The target is a bacterial protein with a 4-oxalocrotonate tautomerase domain. The site spans two helical stretches, E16 to D31 and E92 to L98, along with loop residues R12 to T14, D66 and G99 to G101.

Target sequence: MPVFQAHLPADRFTSEQKRALGAALPQALNDALGIPAEDQFVTINTHSPDELFLDPSYGDVQRTQDAVIITVLFTAERPLADKRALVQAIAENASVALGIGENDVFIALVPVPRENFSFGHGRLQLAPDVPLA

The binder is a nanobody, starting from this sequence: QVQLVESGGGLVQAGGSLRLSCAASGFTLNKYLVGWYRQAPGKEREFVAAIFWKFGVTYYADSVKGRFTISRDNAKNTVYLQMNSLKPEDTAVYYCAVERRVSARLLEGADYWGQGTQVTVSS

Co-folded model of the target and the binder:
Amino acid sequence: MPVFQAHLPADRFTSEQKRALGAALPQALNDALGIPAEDQFVTINTHSPDELFLDPSYGDVQRTQDAVIITVLFTAERPLADKRALVQAIAENASVALGIGENDVFIALVPVPRENFSFGHGRLQLAPDVPLA
Amino acid sequence: QVQLVESGGGLVQAGGSLRLSCAASGFTLNKYLVGWYRQAPGKEREFVAAIFWKFGVTYYADSVKGRFTISRDNAKNTVYLQMNSLKPEDTAVYYCAVERRVSARLLEGADYWGQGTQVTVSS
Repeated sequence: MPVFQAHLPADRFTSEQKRALGAALPQALNDALGIPAEDQFVTINTHSPDELFLDPSYGDVQRTQDAVIITVLFTAERPLADKRALVQAIAENASVALGIGENDVFIALVPVPRENFSFGHGRLQLAPDVPLA
Repeated sequence: QVQLVESGGGLVQAGGSLRLSCAASGFTLNKYLVGWYRQAPGKEREFVAAIFWKFGVTYYADSVKGRFTISRDNAKNTVYLQMNSLKPEDTAVYYCAVERRVSARLLEGADYWGQGTQVTVSS
């Protein structure tokens, strides 16, 4: 049930590359954790140079003008080993889909409590049911 | 060593069908963008279709949409191009190509190319 938010520089990637990215991100969950690639949500957002500022060298990682940010909202706490596998798979799959180096893929993993997702209808479908007494 | 071997070309009447195959050795096709370019005499190469099986994504040139279908057989490490409703304009040498990363012009800078297979569509 993760939600992926990808932020890309405008005019540097084709619609074909964006279609590949939209499929590649859910596939990274399957690659890393065995989670089915279905039932995923992806937004791909492009930004003008005045709307996307990515530090060229923070953390001793050299970034180019093709650098992107990928945020993942995912359920439940996961052990550090799962998080490491996931960021590795996202970096690899995004690199392939966009034709960029893995150095240009910045990733933030944001854990969200299960009950904080509403799938629609203004309901929290994963919240515990409260039975009638 | 990486090798790409095309097969399935030949002569066919307009309105007919052919199925091209591209078999790979030396690597697994499912991790790459794989597809077809074609070149008619006196014309530039043009993109036909591609598949990235790992991501479940297919691409088609507008000129072949609805008539051609690209697919893959995982067990045989082979990509197929089913060509239906063939027209004389489809006459060309068809090249299988493989690209490690999705480029802006799909397969144009492919890392590996096959030798090509001739398709001739008679009126």

Both chains are numbered sequentially, so these aren't standard antibody numbers. All structures and binding outcomes here are computed, and none has been checked by experiment.

At the start, the nanobody's CDR2 lies across both helices, with F55 against target A24, Q27, N93, V96 and A97, and K54 salt-bridged to target D31. CDR3 reaches target E16, Q17 and the stretch from S95 to I100. Mutations are always in the nanobody, and each mutant is compared with the parent sequence, meaning the best design so far.

When introduced into this binder, Y59V/V102K improves predicted binding. In CDR2, Y59 touches target E16 and R19 and hydrogen-bonds to the E16 backbone, while valine keeps only the packing on E16. In CDR3, V102 sits by target Q17, V96 and A97. Lysine instead reaches F13, G99 and I100, hydrogen-bonds to the R12 and G99 backbones, and forms a salt bridge with D66. That charge pairing plausibly outweighs the nearby positive R12, though the two mutations aren't tested separately. Both carry forward.

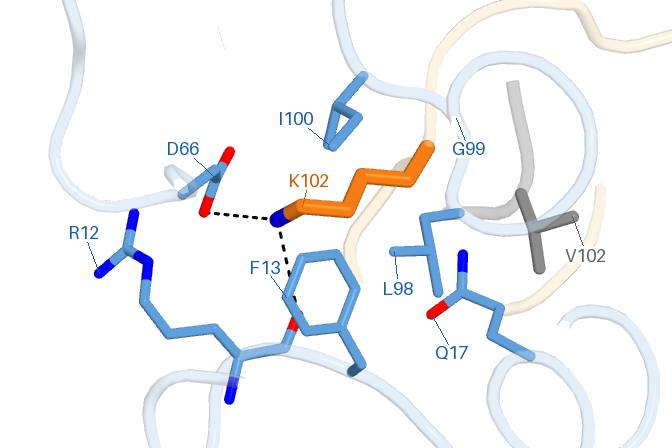
V102K near target R12, F13, D66, G99 and I100, with the old binder laid onto the new pose (old side chain gray, new one orange, target residues blue). Each close-up shows one of several predicted models, with close polar atoms joined by dashes; the description keeps to bonds found in a majority of the models.

Now, when it comes to R101F/A110I, predicted binding gets much worse. In CDR3 of the parent sequence, R101 rests against target I100 and A110 has no lasting contact. The mutant has no reliable docked position, so there are no new contacts to explain the drop.

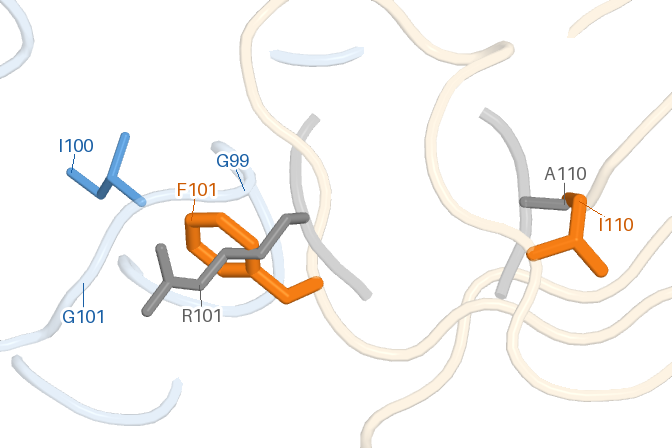
R101F/A110I, with target G99, I100 and G101.

The predicted affinity of V57I/K102R, set against the parent sequence, comes out far behind. V57 in CDR2 lies on target R19 and A20, and K102 supplies the bridge to D66. Arginine keeps the charge, but its broad, flat tip may not fit where lysine's small amine does. That is only an inference, since the complex can't be modelled with confidence.

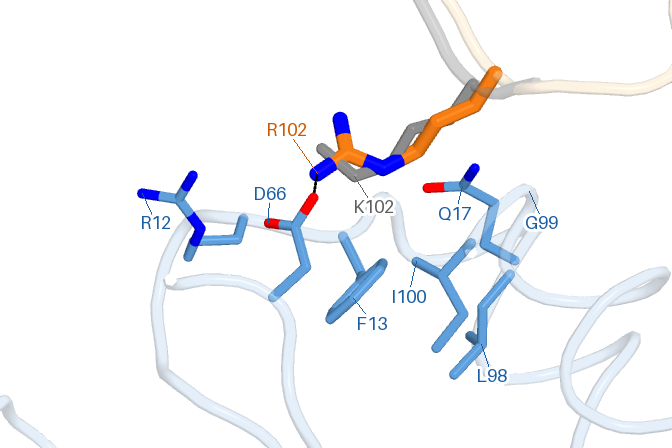
K102R near target R12, F13, D66 and G99.

With V57I/R101F/R105G in place, the target is predicted to be engaged better than by the parent sequence. I57 keeps target R19 and A20 and extends to A23, a small nonpolar residue that suits the extra carbon. F101 covers target G99 as well as I100. Position 105 in CDR3 has no steady contact either way. The added nonpolar packing may explain the gain, and all three carry forward. V57I and R101F are evidently acceptable here, which shifts suspicion for the earlier drops toward K102R and A110I.

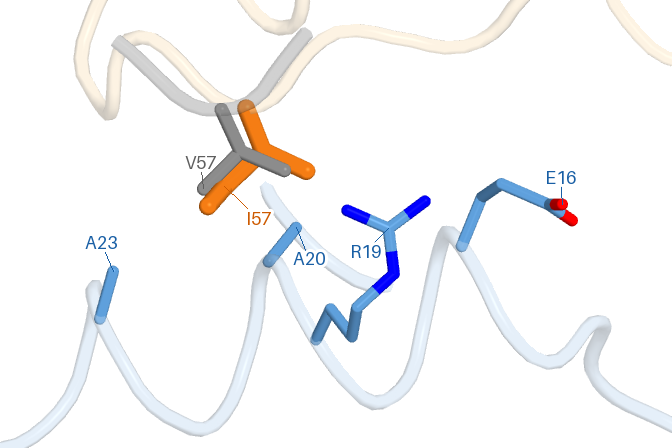
V57I beside target E16, R19, A20 and A23.

Introducing F55W/R100Y/K102R greatly impairs predicted binding, leaving no dependable pose. F55 bridges the two target helices, and R100 in CDR3 hydrogen-bonds to target S95, backbone included, while lying against V96. Disturbing both along with K102 leaves the cause open, though K102R has now appeared in two large losses.

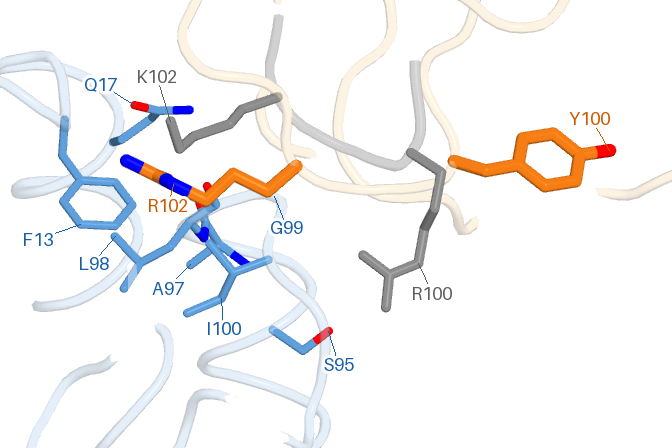
K102R and R100Y laid onto the earlier design's pose, near target F13, S95, G99 and I100.

When it comes to E99R/A104S, modelled binding gets much worse. Neither CDR3 residue steadily touches the target in the parent sequence, and the mutant can't be placed reliably, so contacts don't explain this. Reversing the charge at 99, next to R100, might disturb the loop itself.

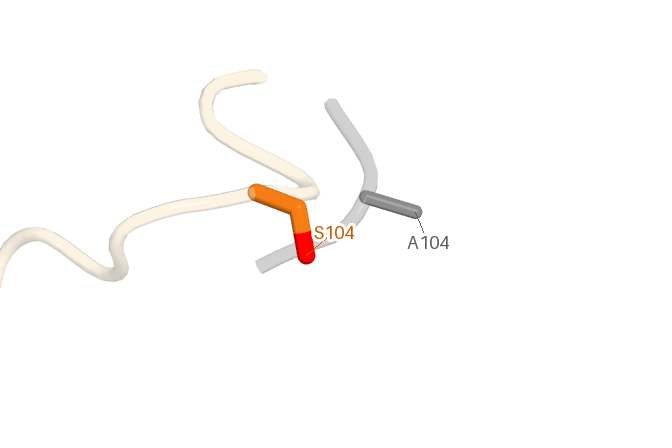
A104S, with no target residue close enough to draw.

The computed affinity of K54N/F55A/V59N comes out far behind that of the parent sequence. K54 pairs with target D31 and hydrogen-bonds to N93, and asparagine is shorter and uncharged. Alanine removes the ring at 55, while position 59 puts a polar group where valine meets target E16. No trustworthy pose emerges, and any of these could contribute.

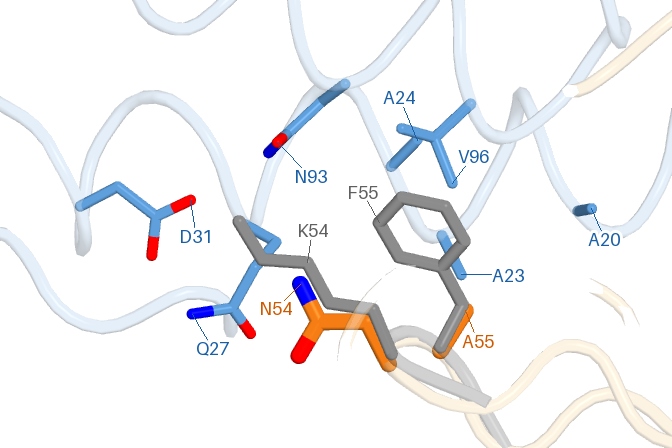
F55A and K54N laid onto the earlier design's pose, near target A24, D31, N93 and V96.

With T58I/R100S/L106D in place, the target is expected to be engaged far worse than by the parent sequence. T58 in CDR2 only grazes target R19, as L106 in CDR3 does T14 and E16. The mutant's docking is uncertain, but two explanations are plausible: serine is probably too short to replace R100 at target S95, and aspartate brings a negative charge toward target E16.

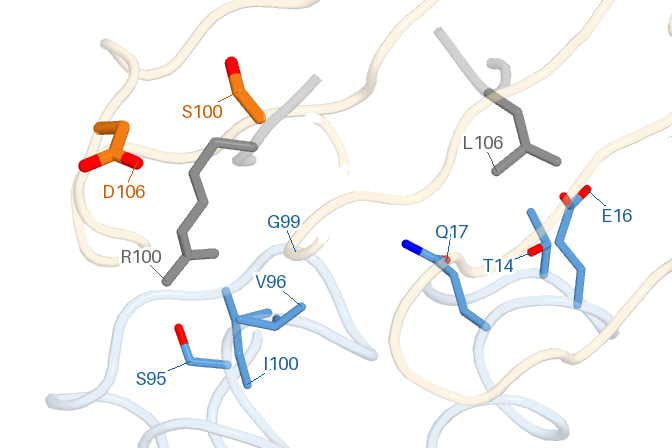
R100S and L106D, with target T14, E16, S95 and V96.

In this binder, E99R/L106W sharply impairs predicted binding. Tryptophan turns leucine's glancing contact into packing on target T14 and Q17, while position 99 stays off the interface. Elsewhere, F52 in CDR2 loses target E16, and R100 loses its hydrogen bond to the target S95 backbone. The local gain may come at the cost of how the loops sit.

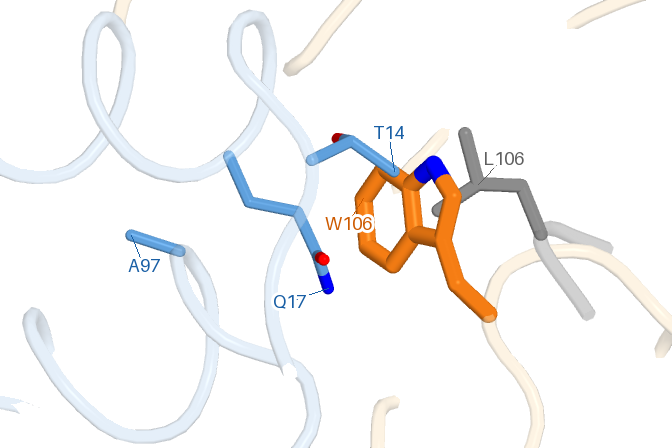
L106W near target T14, Q17 and A97, with the old binder laid onto the new pose.

As for F52W/F55Y, predicted binding gets much worse, and no convincing complex forms in the model. F52 lies on target E16, Q17 and A20, and F55 on A23, A24, N93, V96 and A97. Both replacements are aromatic, but they add bulk and a polar group, which these alanine-rich surfaces may not accommodate.

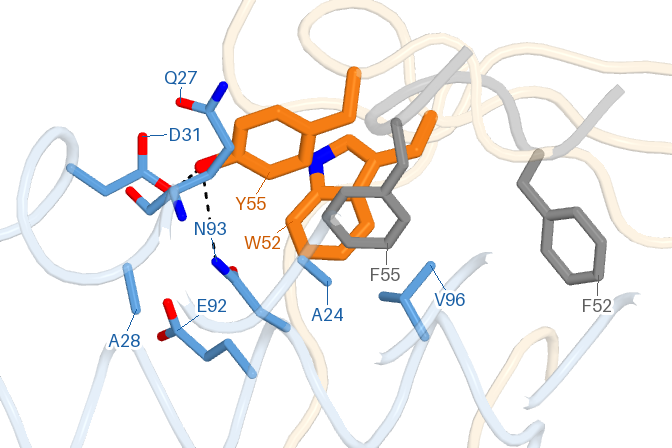
F55Y and F52W, with target A24, Q27, N93 and V96.

The predicted affinity of K54W/L106T also comes out far behind. Tryptophan can't reproduce K54's salt bridge with target D31, and threonine offers less surface than a leucine that only brushes target T14 and E16. Losing the charge pair seems the likelier cause, although there is no reliable pose to check.

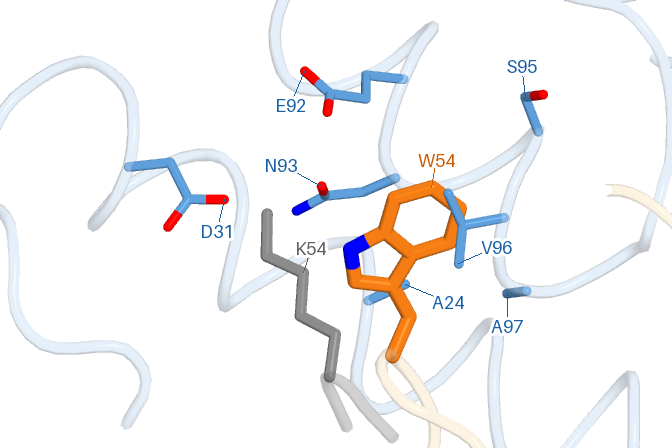
K54W laid onto the earlier design's pose, near target D31, E92 and N93.

With F52N/F55Y/T58S in place, modelled engagement is far worse than for the parent sequence. Asparagine removes the ring lying on target E16, Q17 and A20, tyrosine again adds a hydroxyl at 55, and serine trims a marginal contact with R19. The binding geometry is unresolved. Both larger and smaller residues at 52 have now fared poorly, but always alongside F55Y, so their effects can't be separated.

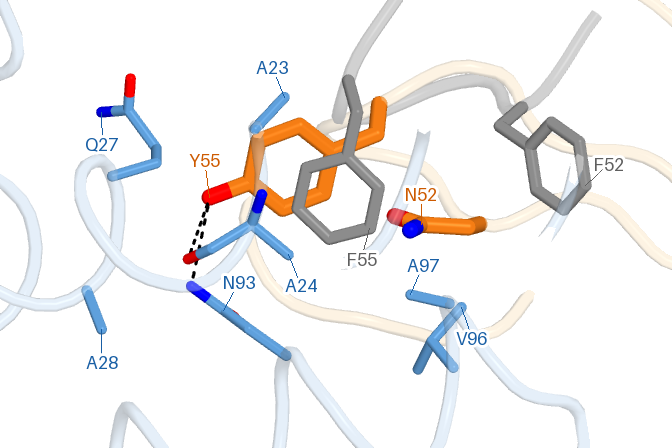
F55Y and F52N, with target A23, A24, N93 and V96.

When introduced into this binder, N30F/F55V strongly impairs predicted binding. Position 30 in CDR1 merely swaps a light touch on target V96 for one on E92. V55 reaches target A20, A23 and A24 but lets go of N93, V96 and A97. K54 gains packing on target N93, while I57 loses R19 and A20. Valine appears too small to span both helices as phenylalanine does.

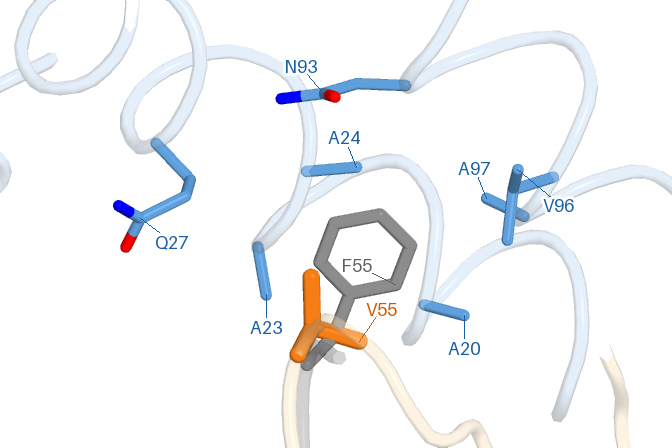
F55V amid target A20, A23, A24, N93, V96 and A97.

Now, when it comes to W53F/L106W, predicted binding gets better. Position 53 in CDR2 has no steady target contact before or after. W106 lies against target T14 and E16, which leucine only skims. That comes with some losses: I57 leaves target A23, and K102 gives up its R12 backbone hydrogen bond and its packing on D66, though the salt bridge stays. Both mutations carry forward. Since L106W fares badly alongside E99R, the ring's broader coverage seems to help only in the right context, and W53F may contribute indirectly.

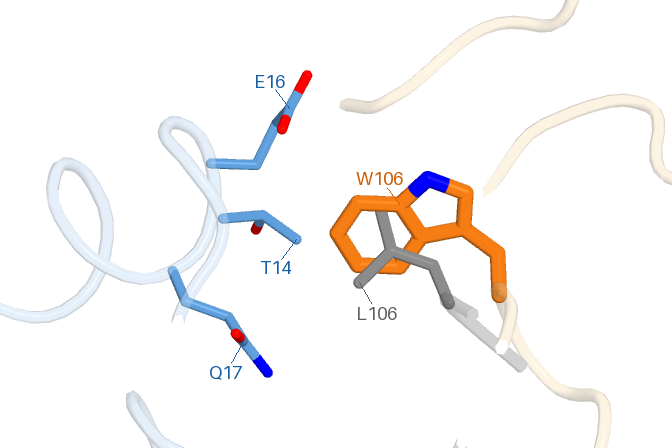
L106W beside target T14, E16 and Q17.

The computed affinity of S103A/A110I comes out behind that of the new parent sequence. Neither CDR3 position holds a target contact, before or after. K102 regains packing on target D66, but W106 loses T14 and E16, suggesting an indirect change in the loop's shape.

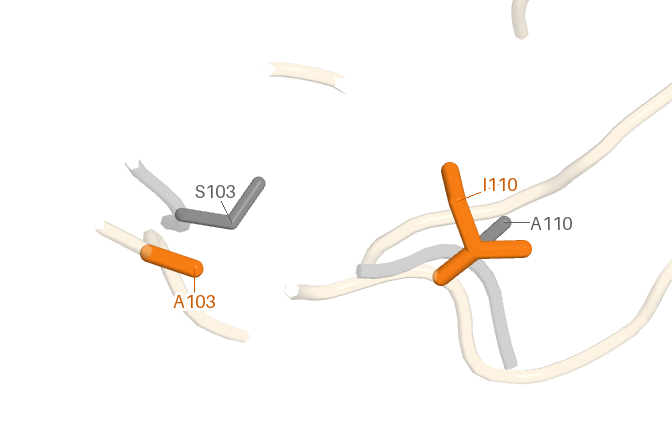
S103A and A110I, with no target residue close enough to draw.

With A104S/A110I in place, the target is predicted to be engaged less well than by the parent sequence. Both positions stay off the interface, and again K102 regains packing on target D66 while W106 loses T14 and E16. The repeat points toward the shared A110I, whose branched side chain may shift CDR3.

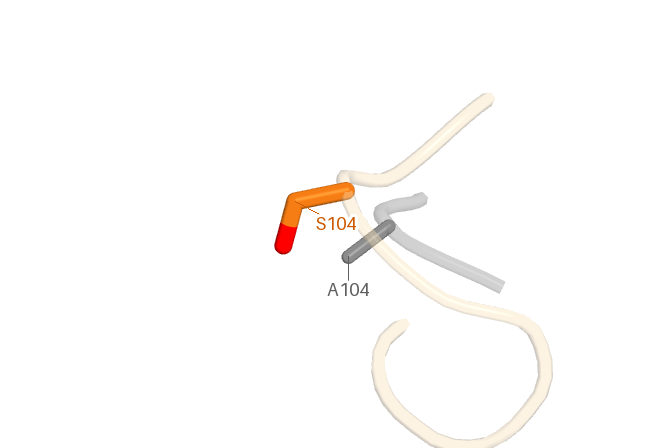
A104S, shown with no target residue in drawing range.

Introduced into the current parent sequence, E99R/A104S impairs predicted binding, though less severely than in the earlier background. Neither residue gains a steady contact. F52 picks up target A97, T58 forms a backbone hydrogen bond with R19, and K102 recovers its bond to the R12 backbone, but W106 loses E16. Extra contacts evidently don't guarantee a better prediction, and these changes don't clearly explain the result.

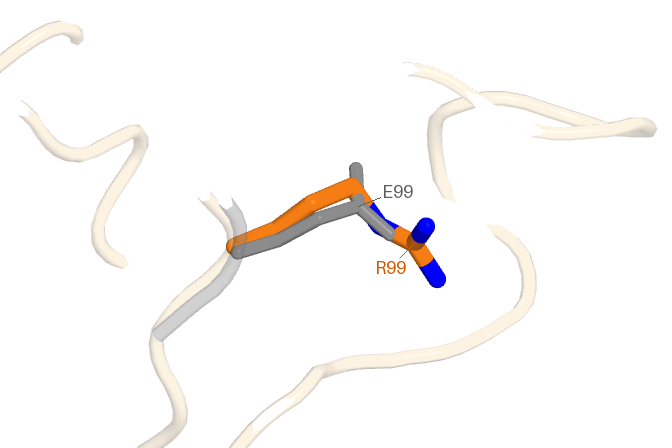
E99R, with no target residue near enough to show.

The best design overall is the W53F/L106W mutant, which carries W53F/V57I/Y59V/R101F/V102K/R105G/L106W relative to the start. It is predicted to bind far better than the starting nanobody, with a confidently modelled interface.

Final sequence: QVQLVESGGGLVQAGGSLRLSCAASGFTLNKYLVGWYRQAPGKEREFVAAIFFKFGITVYADSVKGRFTISRDNAKNTVYLQMNSLKPEDTAVYYCAVERFKSAGWLEGADYWGQGTQVTVSS

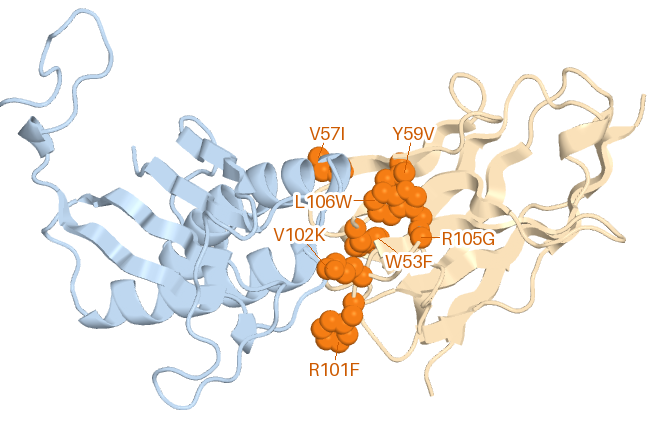
The whole final complex, with the target pale blue, the binder pale orange, and side chains that differ from the start as orange spheres.

So what does this target want? Every mutant combines changes, so the single-position lessons are inferences. The predictions favor nonpolar packing across the helices: F55 spanning target A23, A24 and Q27 on one and N93, V96 and A97 on the other, with F52 and I57 over E16 and A20, and V59 against E16. Around that they favor long, positive side chains, with K54 at target D31, K102 at D66, R100 hydrogen-bonding to S95, and K31 in CDR1 pairing with E92. Aromatic rings suit the target's loop regions, with F101 on G99 and I100, and W106 on T14 and neighboring E16, here together with F53.

The predictions disfavor every tested mutant that replaces F52, K54, F55 or R100, as well as those carrying the seemingly conservative K102R. They also argue against E99R, A104S and A110I, which appear only in weaker predicted binders and may matter through the shape of CDR3 rather than through direct contact.